User: What surface does this minibinder cover on its target, the ECF-like RNA polymerase sigma-70 protein of Rhodopirellula baltica?

Target: MMQVNTNNNPVPDAFVRELTRSQNRLYGFVRCLLFDPKDIDDVLQDVNVVLLRKHDEFEMGTNFWAWASTIARFQVLTYCKRLGRERLVFDDSLLELIALDVQQMDSEIDDRMEVLQGCMEKLPTPQRQLLSMRYEPDSSLKLIAESLDRTVGSVRQALFRIRESLLGCVQQKLKAS

Starting binder: SKEKDEKIKKWFEKKIEKIEFLHYGPNPSQKKIKEVKEDIRKELKKMTKEEQLVVLRMNLKLFLEKHAKLHPL

Computed backbone of the complex, before any changes:
């Protein structure tokens, strides 16, 4: 789903391709800096809105990641400030170093995301649905259990087994390469 | 040292698991999530720049290693 874009100029297909290609790296970068899954998701939403809004400012043919990671860094700082908290603990030099690490791990990040997607597609539909419910905002094991007419204990055990199955699947596929 | 790095990794992993449990466990609490986040911030401030880099790189590695537990579709 495309983010809301207040810029009236159409977004070029080439930009959309770069933006789509960058999503795993953006997640990895923001994931490094923040610890709460909800914060990470909120910031990534903000980052994508800003990237789409500023697409005219990106010079096609130059380093998309360098440009996008600078915007992502700014959005992390803005998010932390908006919470009425002190600035991000990590200074700019650390953030730049991590952005370079993410760039250099690009193929590994993409490989792991592709493998995970494949492993998730192998899950029976009830298990995929259960996993998806777990990651909905404000979900809880109690709410999931009530929705499925199951005990909290049985839902917890099912989720644990799904996660262990996915971890094993991913690790096996990465070893086979 | 590898022992020091491993201690930092175990500490951070436990904190991340605690936040996940507070979001998705039987007793969700935004108040307790904020307390854990503040505890992490305070501990990171005590660390040297080199130790903070270990945390950042380990967090990236945790994403790669434990992706199935942390990143939904």
């Amino acid at each position: 789903m495309m983010q809301v874009n207040t810029n009236n100029n159409p977004v070029p297909d080439a930009f959309v391709r770069e933006l789509t290609r960058s999503q795993n790296r953006l997640y990895g970068f923001v994931r490094c800096l923040l610890f709460d899954p909800k914060d990470i998701d909120d910031v990534l939403q903000d980052v994508n809105v800003v990237l789409l809004r500023k697409h005219d400012e990106f010079e096609m043919g130059t380093n998309f990641w360098a440009w996008a990671s600078t915007i992502a860094r700014f959005q992390v700082l803005t998010y932390c400030k908006r919470l009425g908290r002190e600035r991000l603990v990590f200074d700019d030099s650390l953030l730049e170093l991590i952005a370079l690490d993410v760039q250099q791990m690009d193929s590994e990040i993409d490989d792991r995301m592709e493998v995970l997607q494949g492993c998730m597609e192998k899950l029976p539909t009830p298990q995929r649905q259960l996993l998806s419910m777990r990651y909905e905002p404000d979900s809880s094991l109690k709410l999931i259990a009530e929705s499925l007419d199951r005990t909290v204990g049985s839902v917890r055990q099912a989720l644990f087994r799904i996660r262990e199955s996915l971890l094993g699947c991913v690790q096996q596929k990465l070893k086979a390469s | 040292s590898k022992e020091k790095d491993e201690k930092i990794k175990k500490w951070f992993e436990k904190k991340i698991e605690k936040i996940e449990f507070l979001h998705y466990g039987p007793n969700p609490s935004q108040k307790k999530i904020k307390e854990v986040k503040e505890d992490i911030r305070k501990e990171l401030k005590k660390m040297t720049k080199e130790e903070q880099l270990v945390v950042l790189r380990m967090n990236l590695k945790l994403f790669l290693e434990k992706h199935a537990k942390l990143h939904p579709l």

Reply: It covers several target helices and the loops carrying F35 and F90, a surface that mixes hydrophobic and charged side chains. Every structure and binding effect here is computed, not measured. Each design is compared with the reference, the best one so far, initially the starting binder.

User: What does L to I at position 70 do? This leucine, in the binder's tail, only grazes the target's Y135.

Reply: Computed binding holds level, so the reference stays. Isoleucine reaches the target's L131, Y135, R163 and L166, but losses elsewhere may offset that.

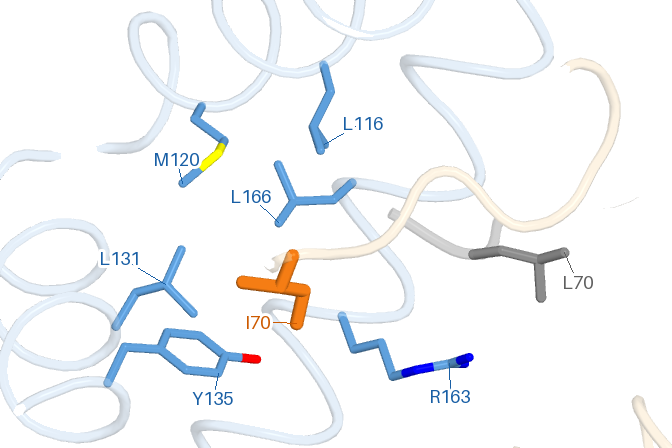
L to I at position 70 near target L131, Y135 and L166, with the old side chain gray, the new one orange and target residues blue. Dashes in these pictures mark polar contacts in a single prediction; the text counts only contacts that most of the models share.

User: And H to L at position 67, where binder helix 3 meets the target's M113 and L116?

Reply: Computed binding goes up, making this the reference. Leucine lies against the target's R112 and M113, and probably suits those carbon-rich side chains better than a polar ring does.

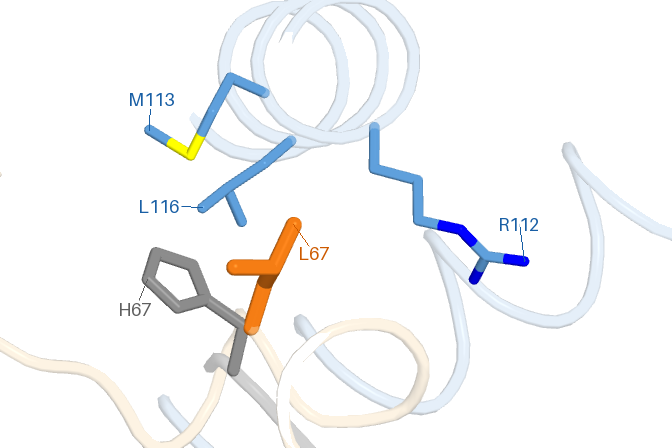
H to L at position 67, with target R112, M113 and L116.

User: How about P to N at position 72? The tail proline rests on the target's Y135.

Reply: Computed binding goes down, and proline stays. The new residue makes a backbone hydrogen bond with the target's R134 but leaves Y135, which may be the cost.

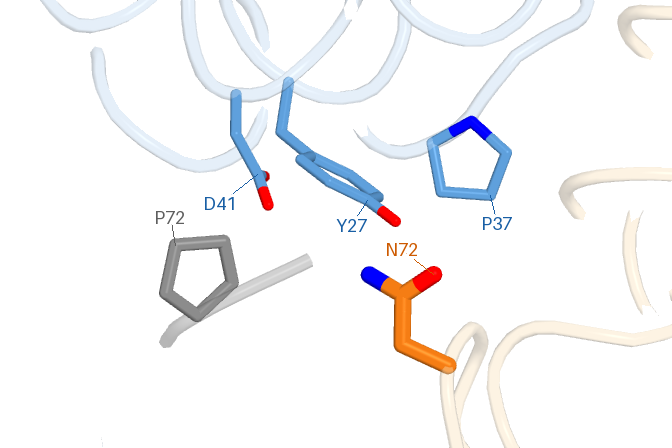
P to N at position 72, with target Y27, P37 and D41.

User: What about K to G at position 69, a tail lysine salt-bridged to the target's E164?

Reply: The swap is kept, because computed binding goes up. Glycine forms a backbone hydrogen bond with the target's Y135, and binder L70 gains target L167. Glycine's flexibility plausibly helps the tail settle.

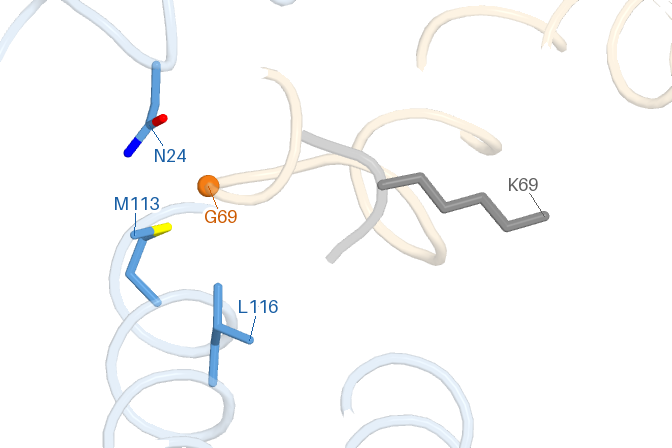
K to G at position 69, with target N24, M113 and L116.

User: And K to I at position 66, in helix 3, where lysine touches the target's L167?

Reply: Computed binding goes down sharply, so the swap is dropped. Isoleucine still touches L167, but binder E20, F21 and Y24 lose contacts, suggesting that helix 1 shifts.

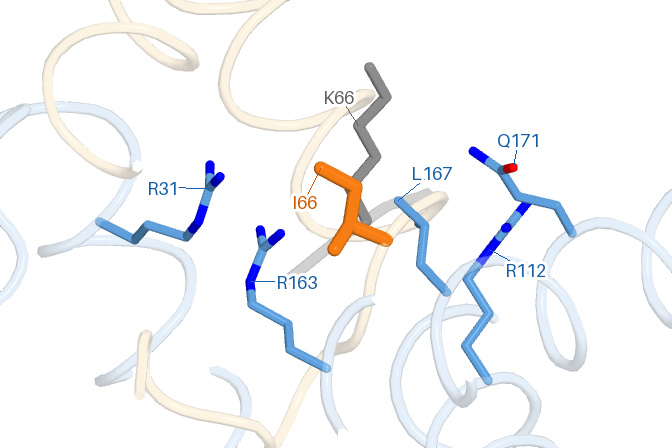
K to I at position 66, with target R112, L167 and Q171.

User: What of R to L at position 41? This helix 2 arginine hydrogen-bonds to the target backbone at R85 and R87.

Reply: The reference stands, with computed binding about unchanged. Leucine leans on the target's F35 instead, apparently an even trade of polar bonds for hydrophobic contact.

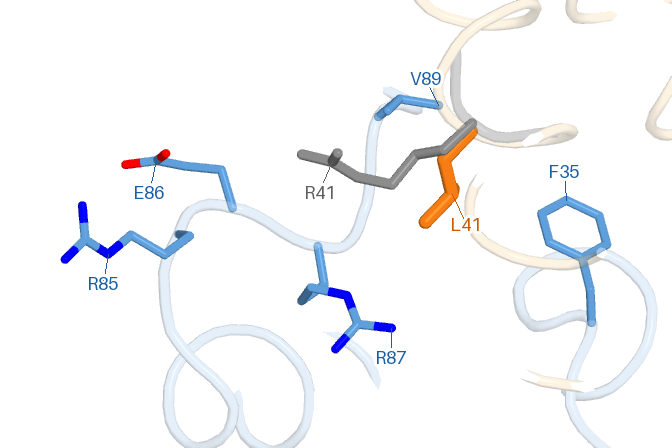
R to L at position 41, with target F35, R85 and R87.

User: How does L to V at position 64 fare? In helix 3, leucine contacts the target's M105 and I109, and has a backbone hydrogen bond with R112.

Reply: Computed binding goes up, giving a new reference. Valine keeps the target's M105 and I109 and adds E108, though the hydrogen bond goes. A shorter side chain may sit more comfortably against this target helix.

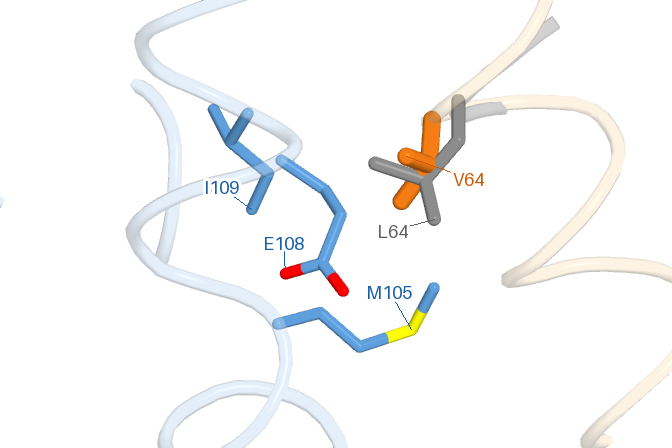
L to V at position 64, with target M105, E108 and I109.

User: And L to A at position 56, where helix 3 nestles among the target's C32, F90, L94 and I98?

Reply: Computed binding goes down steeply, and leucine stays. Of those four, alanine reaches only I98, probably leaving a hydrophobic hollow unfilled.

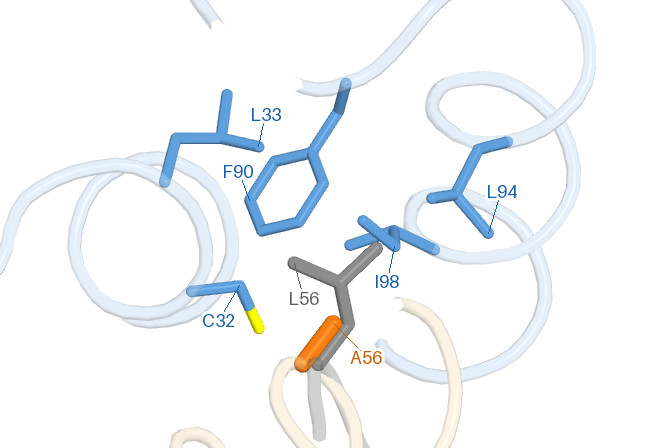
L to A at position 56, with target C32, F90, L94 and I98.

User: What about F to L at position 21, a helix 1 ring lying against the target's F160?

Reply: Computed binding hardly moves, so phenylalanine remains. Leucine also meets F160, suggesting that this contact needs no aromatic ring.

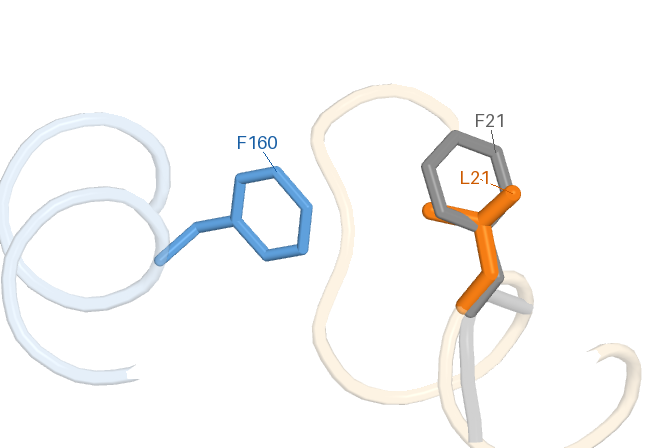
F to L at position 21, with target F160.

User: And L to H at position 60? This helix 3 leucine touches the target's C32, D101, V102 and M105.

Reply: By a wide margin, computed binding goes down, and the reference stays. Histidine keeps all but D101, yet burying its polar nitrogens among mostly hydrophobic neighbors is likely costly.

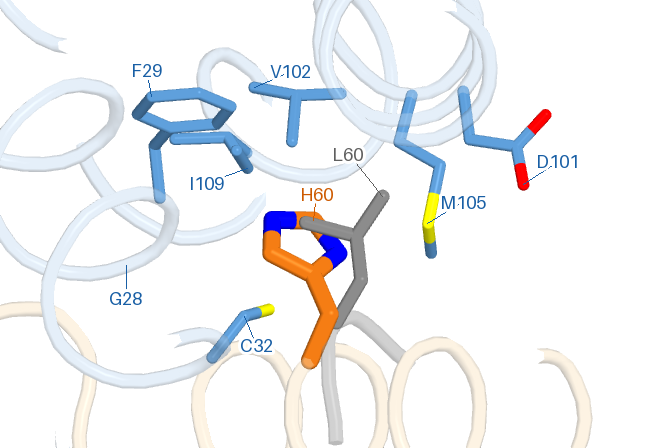
L to H at position 60, with target C32, D101, V102 and M105.

User: What happens with Q to Y at position 52, where helix 3 sits against the target's F90?

Reply: Computed binding goes down heavily, so glutamine stays. The prediction finds no reliable placement for the binder, leaving no new contacts to interpret. Tyrosine may simply be too bulky here.

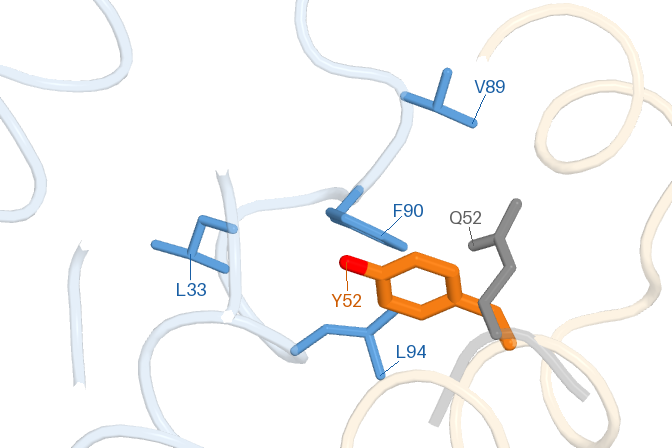
Q to Y at position 52, overlaid on the earlier design's pose, with target L33, V89, F90 and L94.

User: And H to N at position 23, a helix 1 histidine resting on the target's P37?

Reply: The swap is discarded, as computed binding goes down a long way. Asparagine hydrogen-bonds to the target's D36 instead, while binder F21, Y24 and P26 lose contacts. The ring on P37 may help position this stretch.

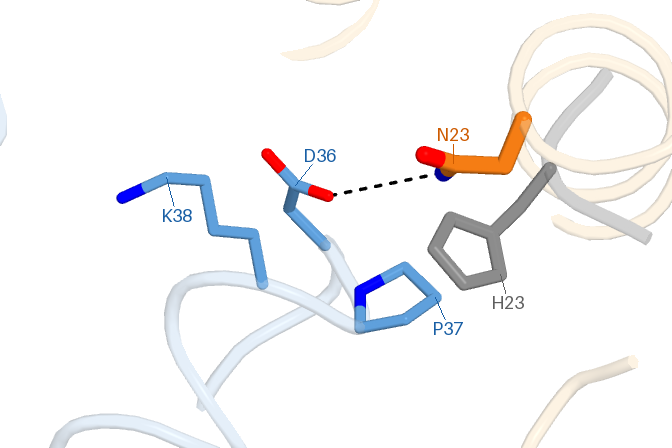
H to N at position 23, with target D36, P37 and K38.

User: What about K to I at position 66 in the current reference? Lysine now touches the target's Q171 and has a backbone hydrogen bond with R112.

Reply: Again computed binding goes down sharply, and lysine stays. Isoleucine only skims the target's L167. Both times, binder H23 gains target D36 and binder Y24 loses target R163, hinting at a shared rearrangement whose cause is unclear.

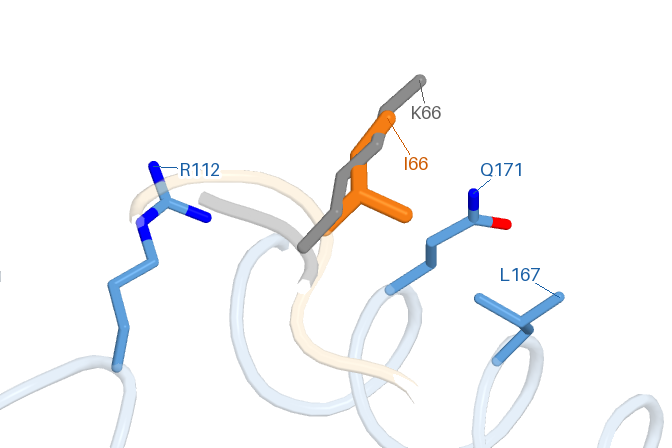
K to I at position 66, with target R112, L167 and Q171.

User: And F to W at position 12, where helix 1 meets the target's F35?

Reply: Computed binding goes down markedly, leaving the reference in place. Tryptophan still touches F35, but binder E20, F21 and Y24 lose contacts. The larger ring may push helix 1 out of position.

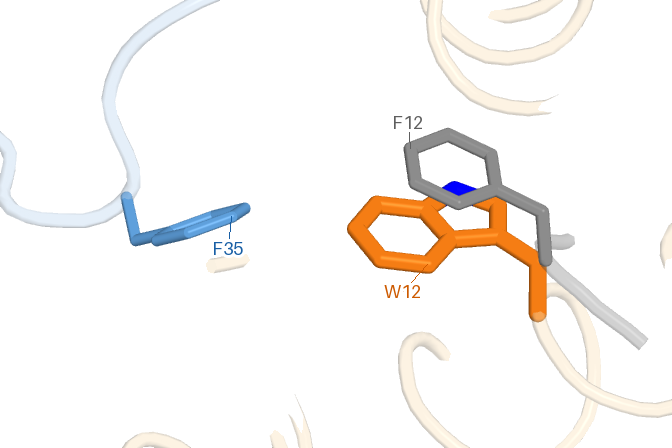
F to W at position 12, with target F35.

User: How about K to A at position 37? This helix 2 lysine forms salt bridges with the target's D36, D39 and E86.

Reply: Computed binding goes up, and this becomes the reference. Alanine merely brushes the target's F35 and D36, while binder Q30 gains target K38 and binder R41 gains F35. Exposed salt bridges often contribute little, and removing lysine may let its neighbors settle closer.

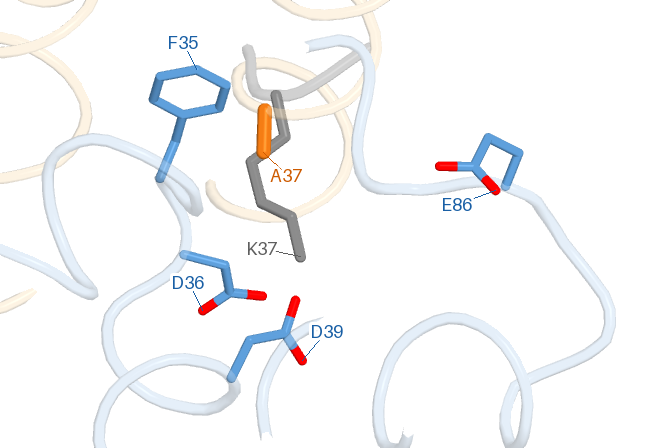
K to A at position 37, with target F35, D36, D39 and E86.

User: And P to N at position 72 on this reference? Proline touches the target's Y135 and has a backbone hydrogen bond with R134.

Reply: This time computed binding stays about level, and the reference stands. Asparagine loses the hydrogen bond but keeps Y135. Together with the earlier design, that suggests the Y135 contact matters more.

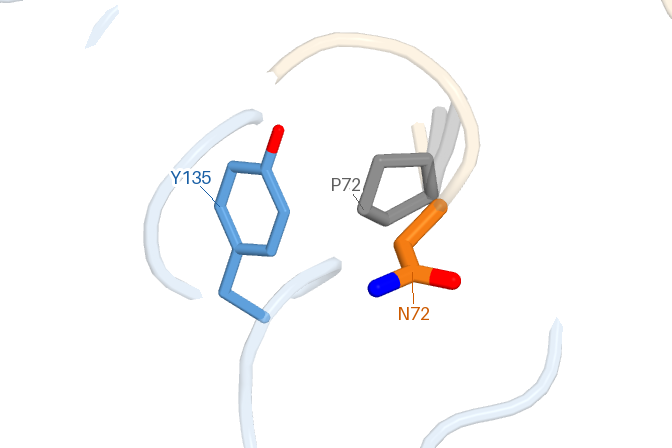
P to N at position 72, with target Y135.

User: What of L to I at position 56, where leucine now contacts the target's C32, F90 and L94?

Reply: There is no real change in computed binding, so leucine remains. Isoleucine keeps all three and adds the target's I98. Given the alanine result, hydrophobic bulk seems more important than exact branching.

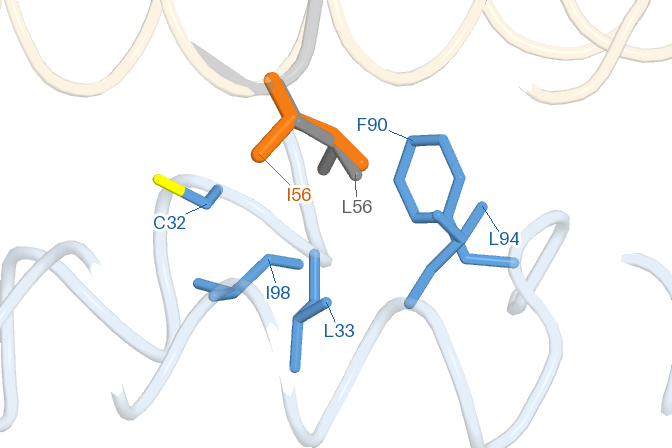
L to I at position 56, with target C32, F90, L94 and I98.

User: And E to V at position 38, a helix 2 residue with no consistent target contact?

Reply: Computed binding is much the same, and glutamate stays. Valine makes no lasting contact either, which probably explains it.

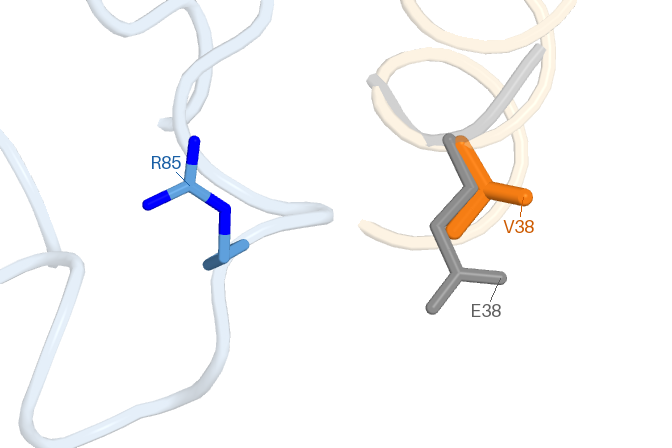
E to V at position 38, with target R85.

User: Which design is best overall?

Reply: The one carrying H to L at position 67, K to G at position 69, L to V at position 64 and K to A at position 37. Its computed binding is far above that of the start, and its interface is predicted with confidence.

Final binder: SKEKDEKIKKWFEKKIEKIEFLHYGPNPSQKKIKEVAEDIRKELKKMTKEEQLVVLRMNLKLFVEKLAGLHPL

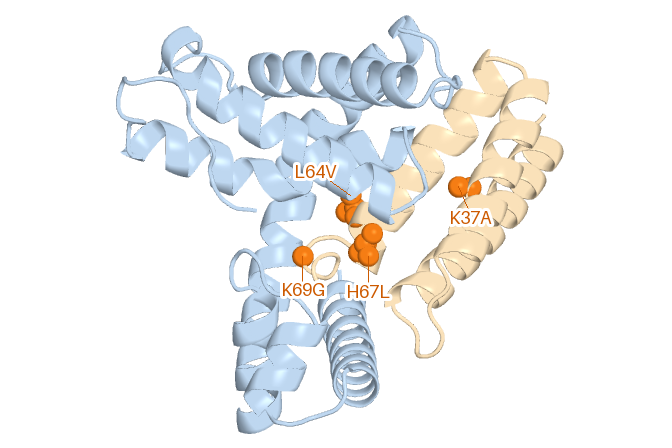
The final complex, with the target pale blue, the binder pale orange and the changed side chains as orange spheres.

User: So what does this target want from a binder?

Reply: The predictions favor a hydrophobic face on binder helix 3. Position 56 suits leucine or isoleucine against target C32, F90 and L94, and position 60 suits leucine against V102 and M105. Valine is preferred to leucine at 64, and leucine to histidine at 67. Binder F12, I40 and L44 surround target F35, and binder F63 covers target Y27, though of these only position 12 was varied.

Around that core, the predictions favor binder H23 on target P37, glutamine at 52, lysine at 66, alanine at 37, glycine at 69 and a residue at 72 that stays on target Y135. Binder positions 21, 38, 41 and 70 each tolerate the swap tried.

They argue against shrinking position 56 to alanine, burying a polar ring at 60, adding aromatic bulk at 12 or 52, and placing asparagine at 23 or isoleucine at 66. Salt bridges need not be preserved for their own sake, since computed binding goes up when the lysines at 37 and 69 are replaced.